# Recognizing a strand and its greasy flank on an OmpH-like protein

An exposed strand asks a partner for backbone hydrogen bonds, while the greasy side chains beside it need covering without stranding nearby polar groups. This site on an OmpH-like outer membrane protein from Roseovarius posed both problems.

Target sequence, possibly one domain of the protein: MTYRSLVLASAFAVSLLGATAPQTTVAQEQEAPVKIAVVNIDQVIAQSAAGAALGEKLNAFQEEAQGQVAEQQKYIQDLRQKISDGVNSEDQAQLVNLRKQFEDATVQLRRFSDDKQREAQKIRAEGMQEIQKQFDPVFTAIQEEFNYDLILNKQTGVVLLVGERVDITQMVIDRLQ

Starting minibinder, 71 residues: SNVYPFPPKGKIVRVEHESRGPPESDEDLREEVARLLRDLERAAGDDPDLRRFVRRVRRAFERELRDYLSQ

Predicted starting complex, target first:
């Protein structure tokens, strides 16, 4: 008794199936899923030591600037009072001089306020840049550990498209400690 | 608002992406996706690895957008 034909048919069928699948799959290398995490960057900054330090620096700067504005506002108020008190004065040249001082002080206060606002923006921008330098190695380590392709700020509108994704906010905060 | 794409291992690219808050319509969402993809493409420049990665991200977001809008 010989059973040669059964063995030949089985081997041939397996070989054909293996040969036909790989090319289609390889041609779509871009089919690999994009692994996305989301992070609330504002929360990370707010709960980081560097973010707290920047916040304290900005608060101290604003408090000092507000005090200086208040002093200049008082000076302007005193000039206004002197003008009011002198409206019936025999010294009209002094009244004209006081009104010029008032106009000049008002312009100077606006310039001072604008300068302080620009300086605060610079402090914030430079501080944020330094904080981001601290974040980069943490994001790189997380990416290497979990193989994320993209980390999105949770505040972006495109987060709606990612559905339930891994929120790594607390993990980032913990690794910055 | 920052977006952190991670192309080939060992590269981190920070992309500044201005978000306008939650989209108020389907067209706002389309525009936000288009702006994100343009920002990623600009950041990729002429780097062939980054360009290939951004094409993969584009296809993923375009697919998700199509599925979202068809509901």
């Amino acid at each position: 008794m010989t059973y040669r034909s059964l063995v030949l048919a089985s081997a041939f069928a397996v070989s054909l199936l293996g040969a036909t699948a790989p090319q289609t799959t390889v041609a779509q290398e871009q089919e690999a899923p994009v692994k996305i995490a989301v992070v609330n960057i504002d929360q990370v900054i707010a709960q980081s030591a560097a973010g707290a330090a920047l916040g304290e620096k900005l608060n101290a700067f604003q408090e000092e600037a507000q005090g200086q504005v208040a002093e200049q506002q008082k000076y302007i108020q005193d000039l206004r009072q002197k003008i009011s008190d002198g409206v019936n004065s025999e010294d009209q040249a002094q009244l004209v001089n006081l009104r010029k001082q008032f106009e000049d002080a008002t312009v100077q206060l606006r310039r001072f306020s604008d300068d302080k606002q620009r300086e605060a923006q610079k402090i914030r921008a430079e501080g944020m840049q330094e904080i981001q330098k601290q974040f980069d190695p943490v994001f790189t380590a997380i990416q290497e550990e979990f193989n994320y392709d993209l980390i999105l700020n949770k505040q972006t509108g495109v987060v709606l498209l990612v559905g339930e994704r891994v929120d790594i906010t607390q993990m980032v905060i913990d690794r910055l400690q | 608002s920052n977006v952190y794409p991670f192309p080939p291992k060992g590269k981190i690219v920070r992309v500044e992406h201005e978000s306008r808050g939650p989209p108020e319509s389907d067209e706002d969402l389309r525009e936000e996706v288009a702006r994100l993809l343009r920002d990623l493409e600009r950041a990729a420049g002429d780097d062939p690895d980054l360009r290939r990665f951004v094409r993969r991200v584009r296809r993923a977001f375009e697919r998700e957008l199509r599925d979202y809008l068809s509901q």

The binder's first strand paired with target Ile151 and Asn153, and its two helices lay across target Val34, Ile36, Asp149, Leu150, Val158 and Leu161. Each step mutated the baseline, the best design up to that point. All structures and effects on binding were computed, not measured.

## 1. Phe53 to His

Phe53, in the binder's second helix, rested against target Asp149. With His there, predicted binding was stronger, and the variant became the baseline. His53 kept the contact and added a hydrogen bond to the Asp149 backbone, which a phenyl ring cannot supply. That bond was a likely cause, although the binder also shifted, bringing its Val33 against target Val158.

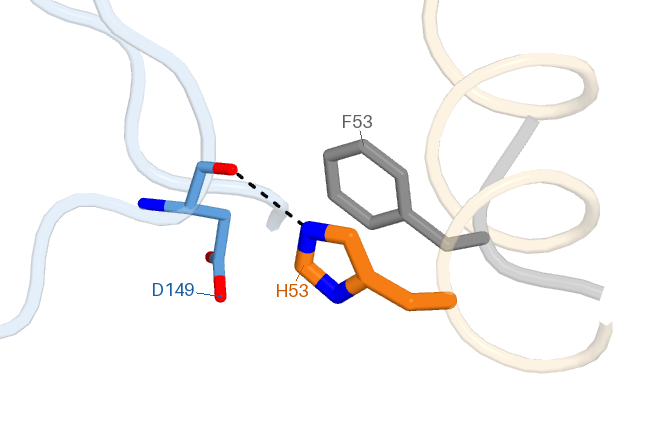
Phe53 to His beside target Asp149, with the old side chain gray, the new one orange and the target blue. The close-ups each come from a single predicted structure, whose polar contacts are dashed; the text goes by what most predictions agree on, which may be fewer bonds.

## 2. Leu36 to Lys

Leu36, in the binder's first helix, lay against target Val158. Predicted affinity fell sharply with Lys, and the mutation was dropped. The binder could no longer be placed reliably, probably because a charged amine is costly to hold against a nonpolar surface.

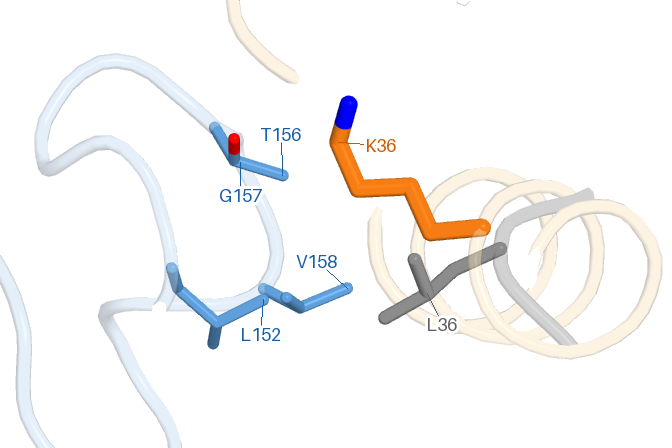
Leu36 to Lys, overlaid on the earlier pose, with target Leu152, Thr156, Gly157 and Val158.

## 3. Asp67 to Tyr

Asp67, late in the binder's second helix, had no lasting contact with the target. Tyr left predicted binding about the same, and the baseline stood. The pose moved, but the larger ring found no steady partner either.

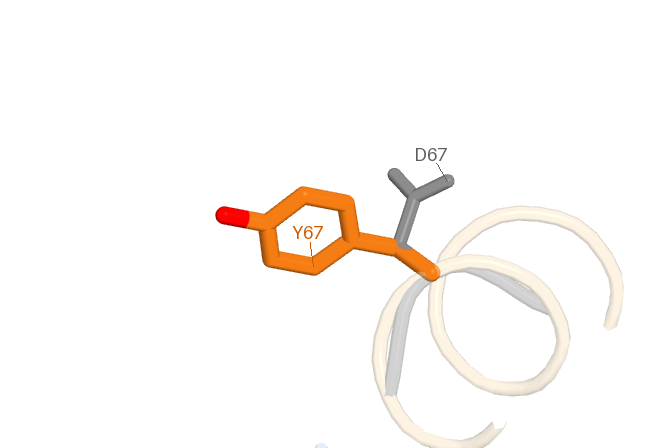
Asp67 to Tyr, with the old binder overlaid on the new pose and no target residue near enough to draw.

## 4. Glu64 to His

Glu64, on the same helix, only grazed target Leu161. His was expected neither to help nor to hurt, and was not kept. Its contact with Leu161 was just as marginal, though a shift brought binder Ser19 against target Thr156.

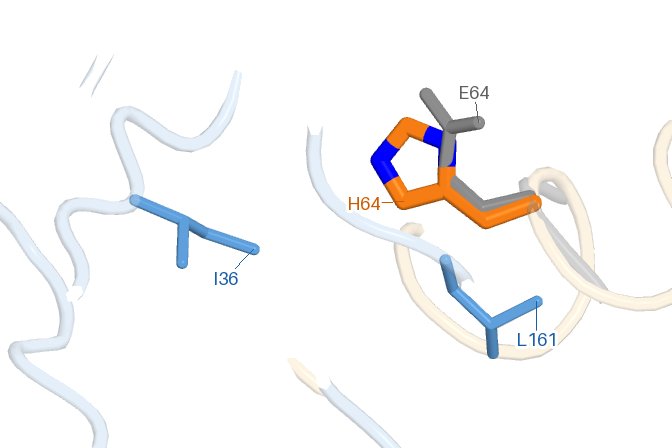
Glu64 to His near target Ile36 and Leu161, with the old binder overlaid on the new pose.

## 5. Arg63 to Lys

Binder Arg63, also in the second helix, made no consistent contact with the target. Predicted affinity held level with Lys, so Arg stayed. The pose shifted, but Lys preserved the positive charge and was equally unengaged.

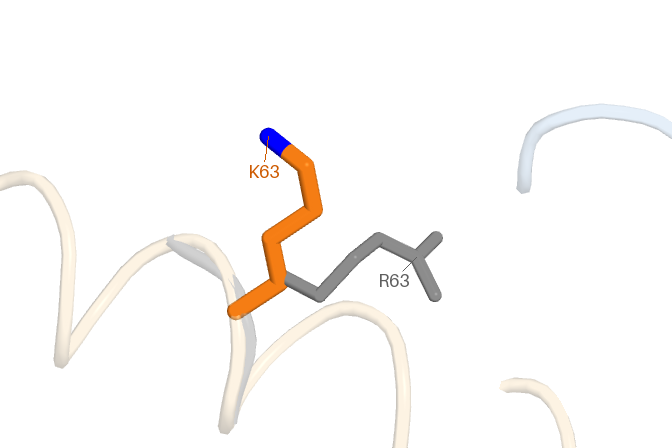
Arg63 to Lys, with the old binder overlaid on the new pose and no target residue within drawing range.

## 6. Arg63 to Ala

The same unpartnered Arg63 was cut back to Ala. The variant was a comparable predicted binder and was set aside. Ala had no steady partner, while a shift brought binder Leu29 onto target Leu161. Apparently neither length nor charge mattered much here.

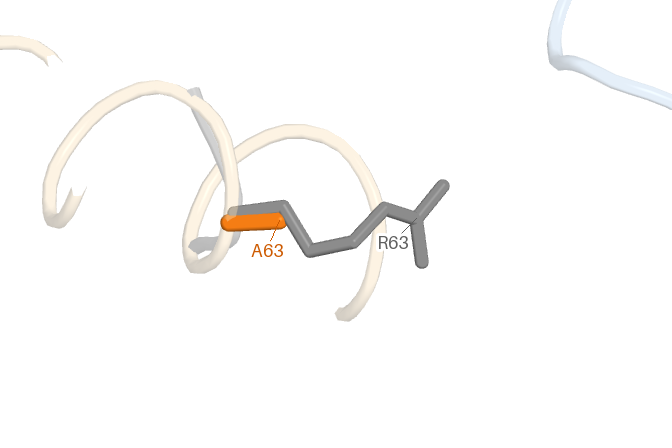
Arg63 to Ala, with the old binder overlaid on the new pose and no target residue close by.

## 7. Glu32 to Val

Glu32, in the binder's first helix, hydrogen-bonded to the backbone of target Gly157 and lay against Gly157 and Val158. Val made predicted binding far weaker and was rejected. No dependable pose emerged. The short, branched side chain could not make that hydrogen bond and may also have suited the helix less well.

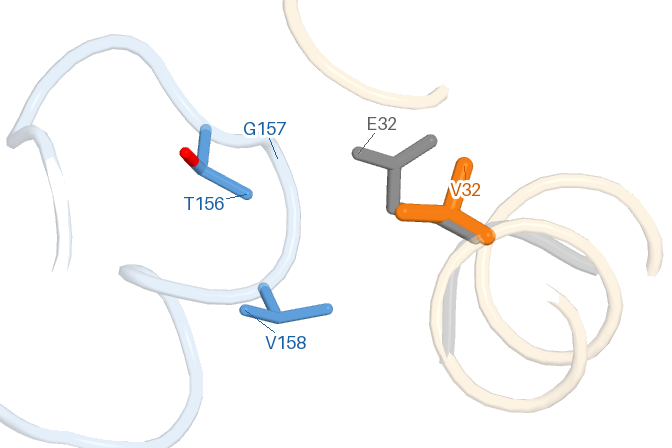
Glu32 to Val, overlaid on the earlier pose, with target Thr156, Gly157 and Val158.

## 8. Tyr4 to Phe, Glu32 to Arg and Val57 to Leu

Tyr4, in the binder's first strand, touched target Phe139 and paired with the Ile151 backbone. Binder Glu32 met target Gly157 and Val158, while Val57, in the second helix, brushed target Val34 and Leu150. The triple mutant was a much poorer predicted binder and was discarded. Its placement was too uncertain to assign contacts. Step 7 made the loss of Glu32 a plausible cause, but the mutations were not separated.

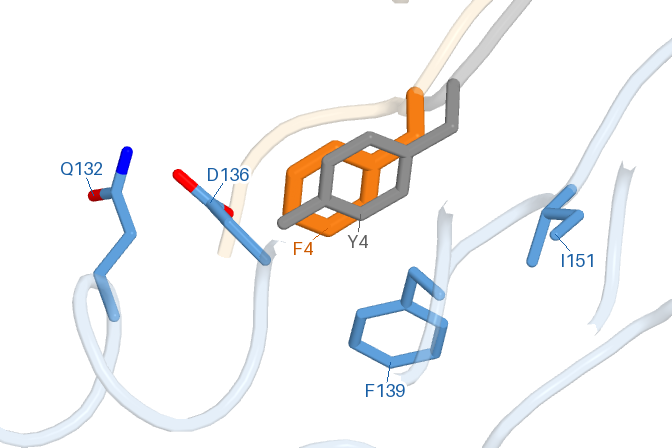
Tyr4 to Phe with target Gln132, Asp136, Phe139 and Ile151.

## 9. Arg63 to Glu

This mutation reversed the charge of binder Arg63, which lacked a steady target partner. Predicted binding hardly changed, and the baseline remained. Glu formed no lasting contact, and binder Leu29 again shifted onto target Leu161. Tolerance of Lys, Ala and Glu suggested that position 63 contributed little to recognition.

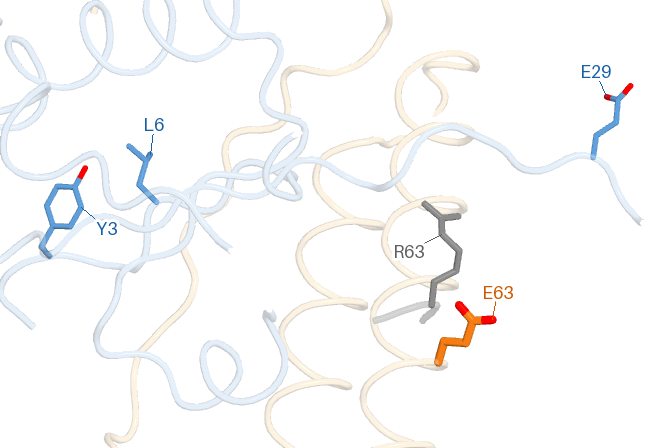
Arg63 to Glu with target Tyr3, Leu6 and Glu29.

## 10. Phe6 to Leu, Glu62 to Arg and Glu64 to Leu

Phe6, in the loop after the binder's first strand, touched target Gln143 and Ile151 and shared a backbone hydrogen bond with Asp149. In the binder's second helix, Glu62 had no regular partner and Glu64 grazed target Leu161. Predicted affinity rose, and all three mutations entered the baseline.

In the shifted pose, Leu6 and Arg62 had no steady contacts, and Leu64 only brushed target Ile36 and Leu161. Binder Leu29 gained contact with target Leu161, and binder Tyr68 with Leu160, while binder Pro23 and Val33 lost their contacts. These exchanges did not clearly explain the gain, and no single mutation could be credited.

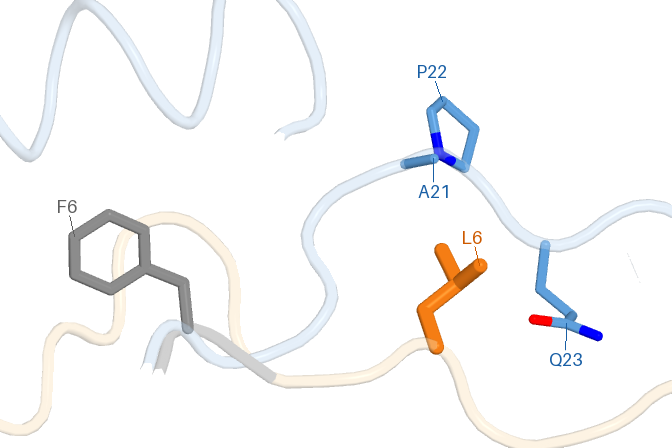
Phe6 to Leu with target Ala21, Pro22 and Gln23, the old binder overlaid on the new pose.

## 11. Pro5 to Met

Pro5, ending the binder's first strand, had no stable target contact in this baseline. Met gave a better predicted binder and was carried forward. It only skimmed target Asp149 and Leu150, but the pose shifted: binder Asn2 regained its backbone bond to target Asn153, and binder Val3 settled on target Leu150 and Leu152. Binder Glu32 lost contact with target Val158, as did binder His53 with target Leu17 and Gly18. Removing proline's constrained ring may have let the strand pair more readily.

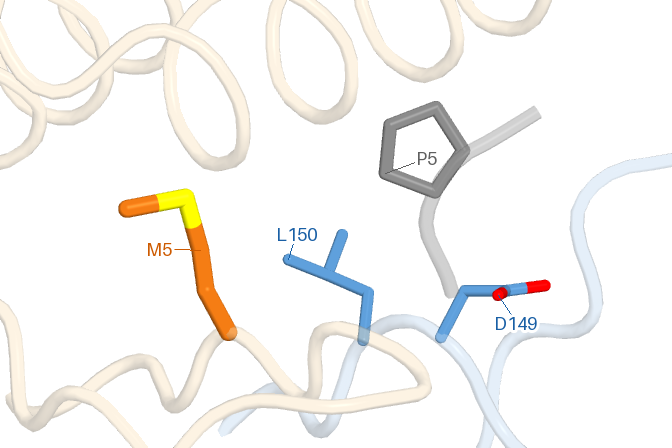
Pro5 to Met beside target Asp149 and Leu150, with the old binder overlaid on the new pose.

## 12. Ile12 to Val, Leu36 to Lys and Phe61 to Asn

The binder's loop residue Ile12 touched target Asp136 and Phe139, and its Leu36 touched Val158. Its Phe61, in the second helix, covered target Ile36, Leu150, Val158 and Leu161. Together the mutations were expected to hurt severely, and none was kept. No trustworthy pose remained. Lys36 alone had caused a large loss in step 2, so the effects of the others were unresolved, although polar Asn seemed ill suited to that greasy patch.

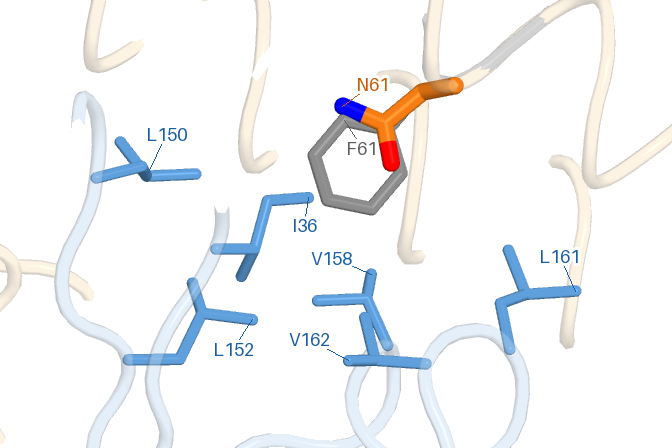
Phe61 to Asn, overlaid on the earlier pose, with target Ile36, Leu150, Leu152, Val158, Leu161 and Val162.

## 13. Arg14 to Lys

Arg14, in the binder's second strand, touched and hydrogen-bonded to target Gln132. Predicted affinity was essentially unchanged with Lys, and Arg was retained. Lys instead formed a salt bridge with target Asp136, so one polar interaction apparently compensated for another.

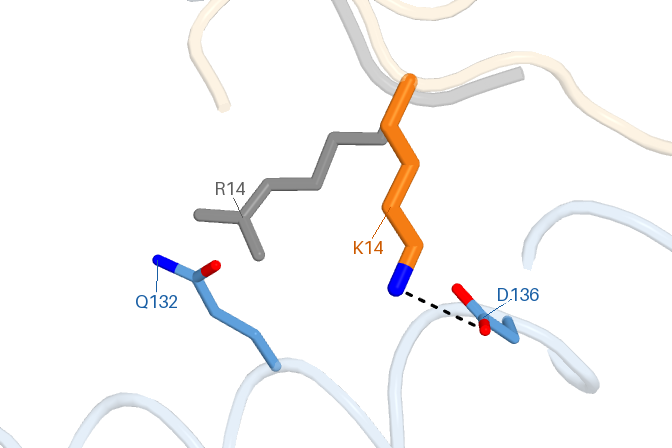
Arg14 to Lys with target Gln132 and Asp136.

## 14. Leu40 to Glu

Leu40, in the binder's first helix, sat against target Leu150. Glu gave similar predicted binding and was not adopted. It made only glancing contact with Leu150, while binder Ser19 left target Thr156 and moved its hydrogen bond from the Gly157 backbone to that of Gln155. Position 40 may have been exposed enough for a charge to stay hydrated.

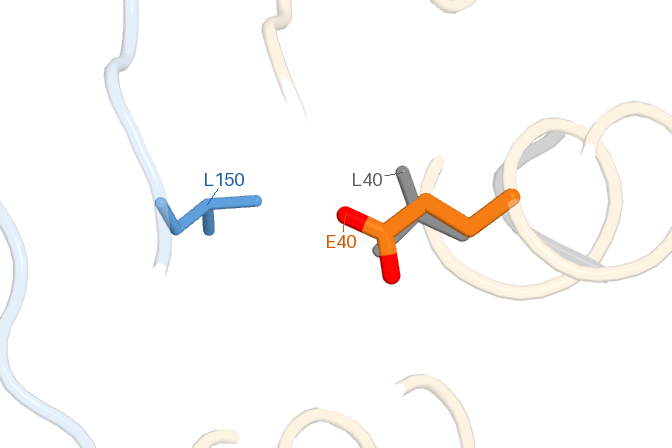
Leu40 to Glu beside target Leu150.

## 15. Met5 to Pro, Leu6 to Phe and His53 to Phe

These mutations restored three starting residues. Binder Met5 skimmed target Asp149 and Leu150, and binder His53 bonded to the Asp149 backbone. Binder Leu6 by now nestled among target Gln143, Tyr148, Asp149, Leu150 and Ile151, its backbone bonding to Gln143 and Asp149. Predicted binding was weaker, and the baseline stood.

Pro5 touched target Leu150, and Phe6 reached Phe139 but no longer Tyr148 or Leu150. Phe53 lacked the histidine's hydrogen bond. Binder Val3 also left target Leu150, and binder Pro7 lost a backbone bond to Gln143. The result agreed with steps 1 and 11 but did not isolate position 6.

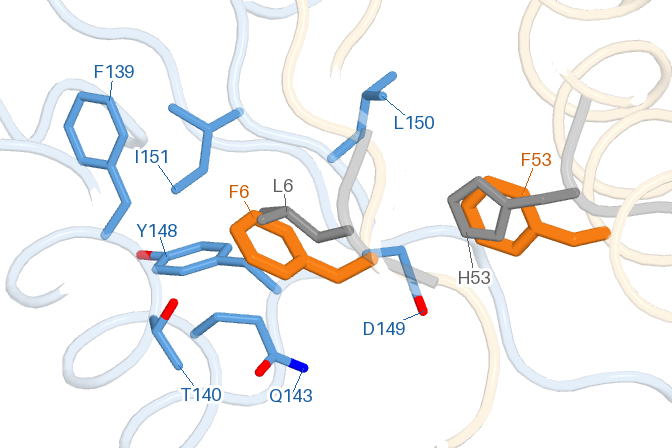
Leu6 to Phe and His53 to Phe, with target Phe139, Gln143, Tyr148, Asp149, Leu150 and Ile151.

## 16. Tyr4 to Phe, Leu29 to Met and Arg59 to His

Binder Tyr4 lay on target Phe139 and Ile151. Leu29, in the binder's first helix, met target Leu160 and Leu161, and Arg59, in its second, formed a salt bridge with target Glu31. Predicted affinity stayed about level, leaving the baseline in place.

Phe4 and Met29 preserved their predecessors' contacts, and Phe4 also reached target Ile41. His59 lost the salt bridge, but binder Arg56 took up Glu31, possibly compensating. Tolerance of Phe4 here suggested that it was not the main problem in step 8.

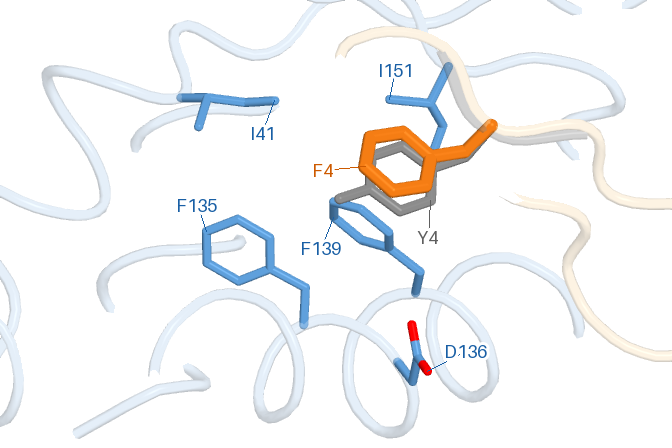
Tyr4 to Phe with target Ile41, Phe135, Asp136, Phe139 and Ile151.

## What the predictions favored

The best design came from step 11 and was a far better predicted binder than the start, with a confidently modelled interface. It carried Pro5 to Met, Phe6 to Leu, Phe53 to His, Glu62 to Arg and Glu64 to Leu.

Final sequence: SNVYMLPPKGKIVRVEHESRGPPESDEDLREEVARLLRDLERAAGDDPDLRRHVRRVRRAFRRLLRDYLSQ

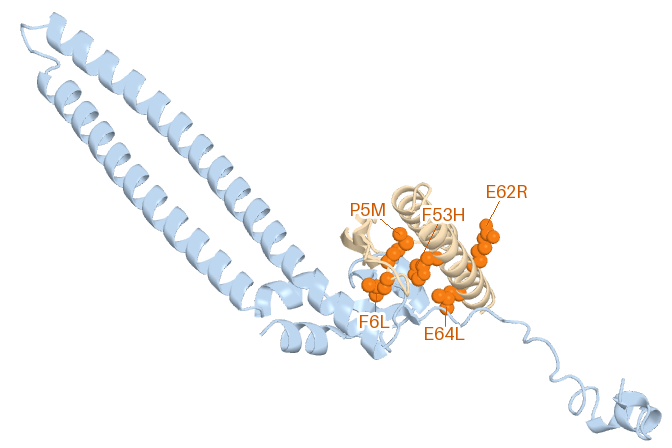
The final complex, with the target pale blue, the binder pale orange and side chains that differ from the start as orange spheres.

The predictions favored a binder strand paired with target Ile151 and Asn153, with an aromatic ring at position 4 over target Phe139 and Met rather than Pro at 5. Leu fitted well at 6, though its own contribution was untested. At 53 they preferred His, able to hydrogen-bond to the target's Asp149 backbone, over Phe.

On the binder's helices, nonpolar Leu29, Leu36 and Phe61 covered the patch around target Val158 and Leu161. The changes to avoid were Lys at 36 and replacement of Glu32: every variant with either lost heavily in predicted affinity, even though Glu32 had no steady contact in the final model. Phe61 was safest left nonpolar, judging by its contacts. Binder positions 14, 40, 63, 64 and 67 accepted the single mutations tried with little predicted gain or loss.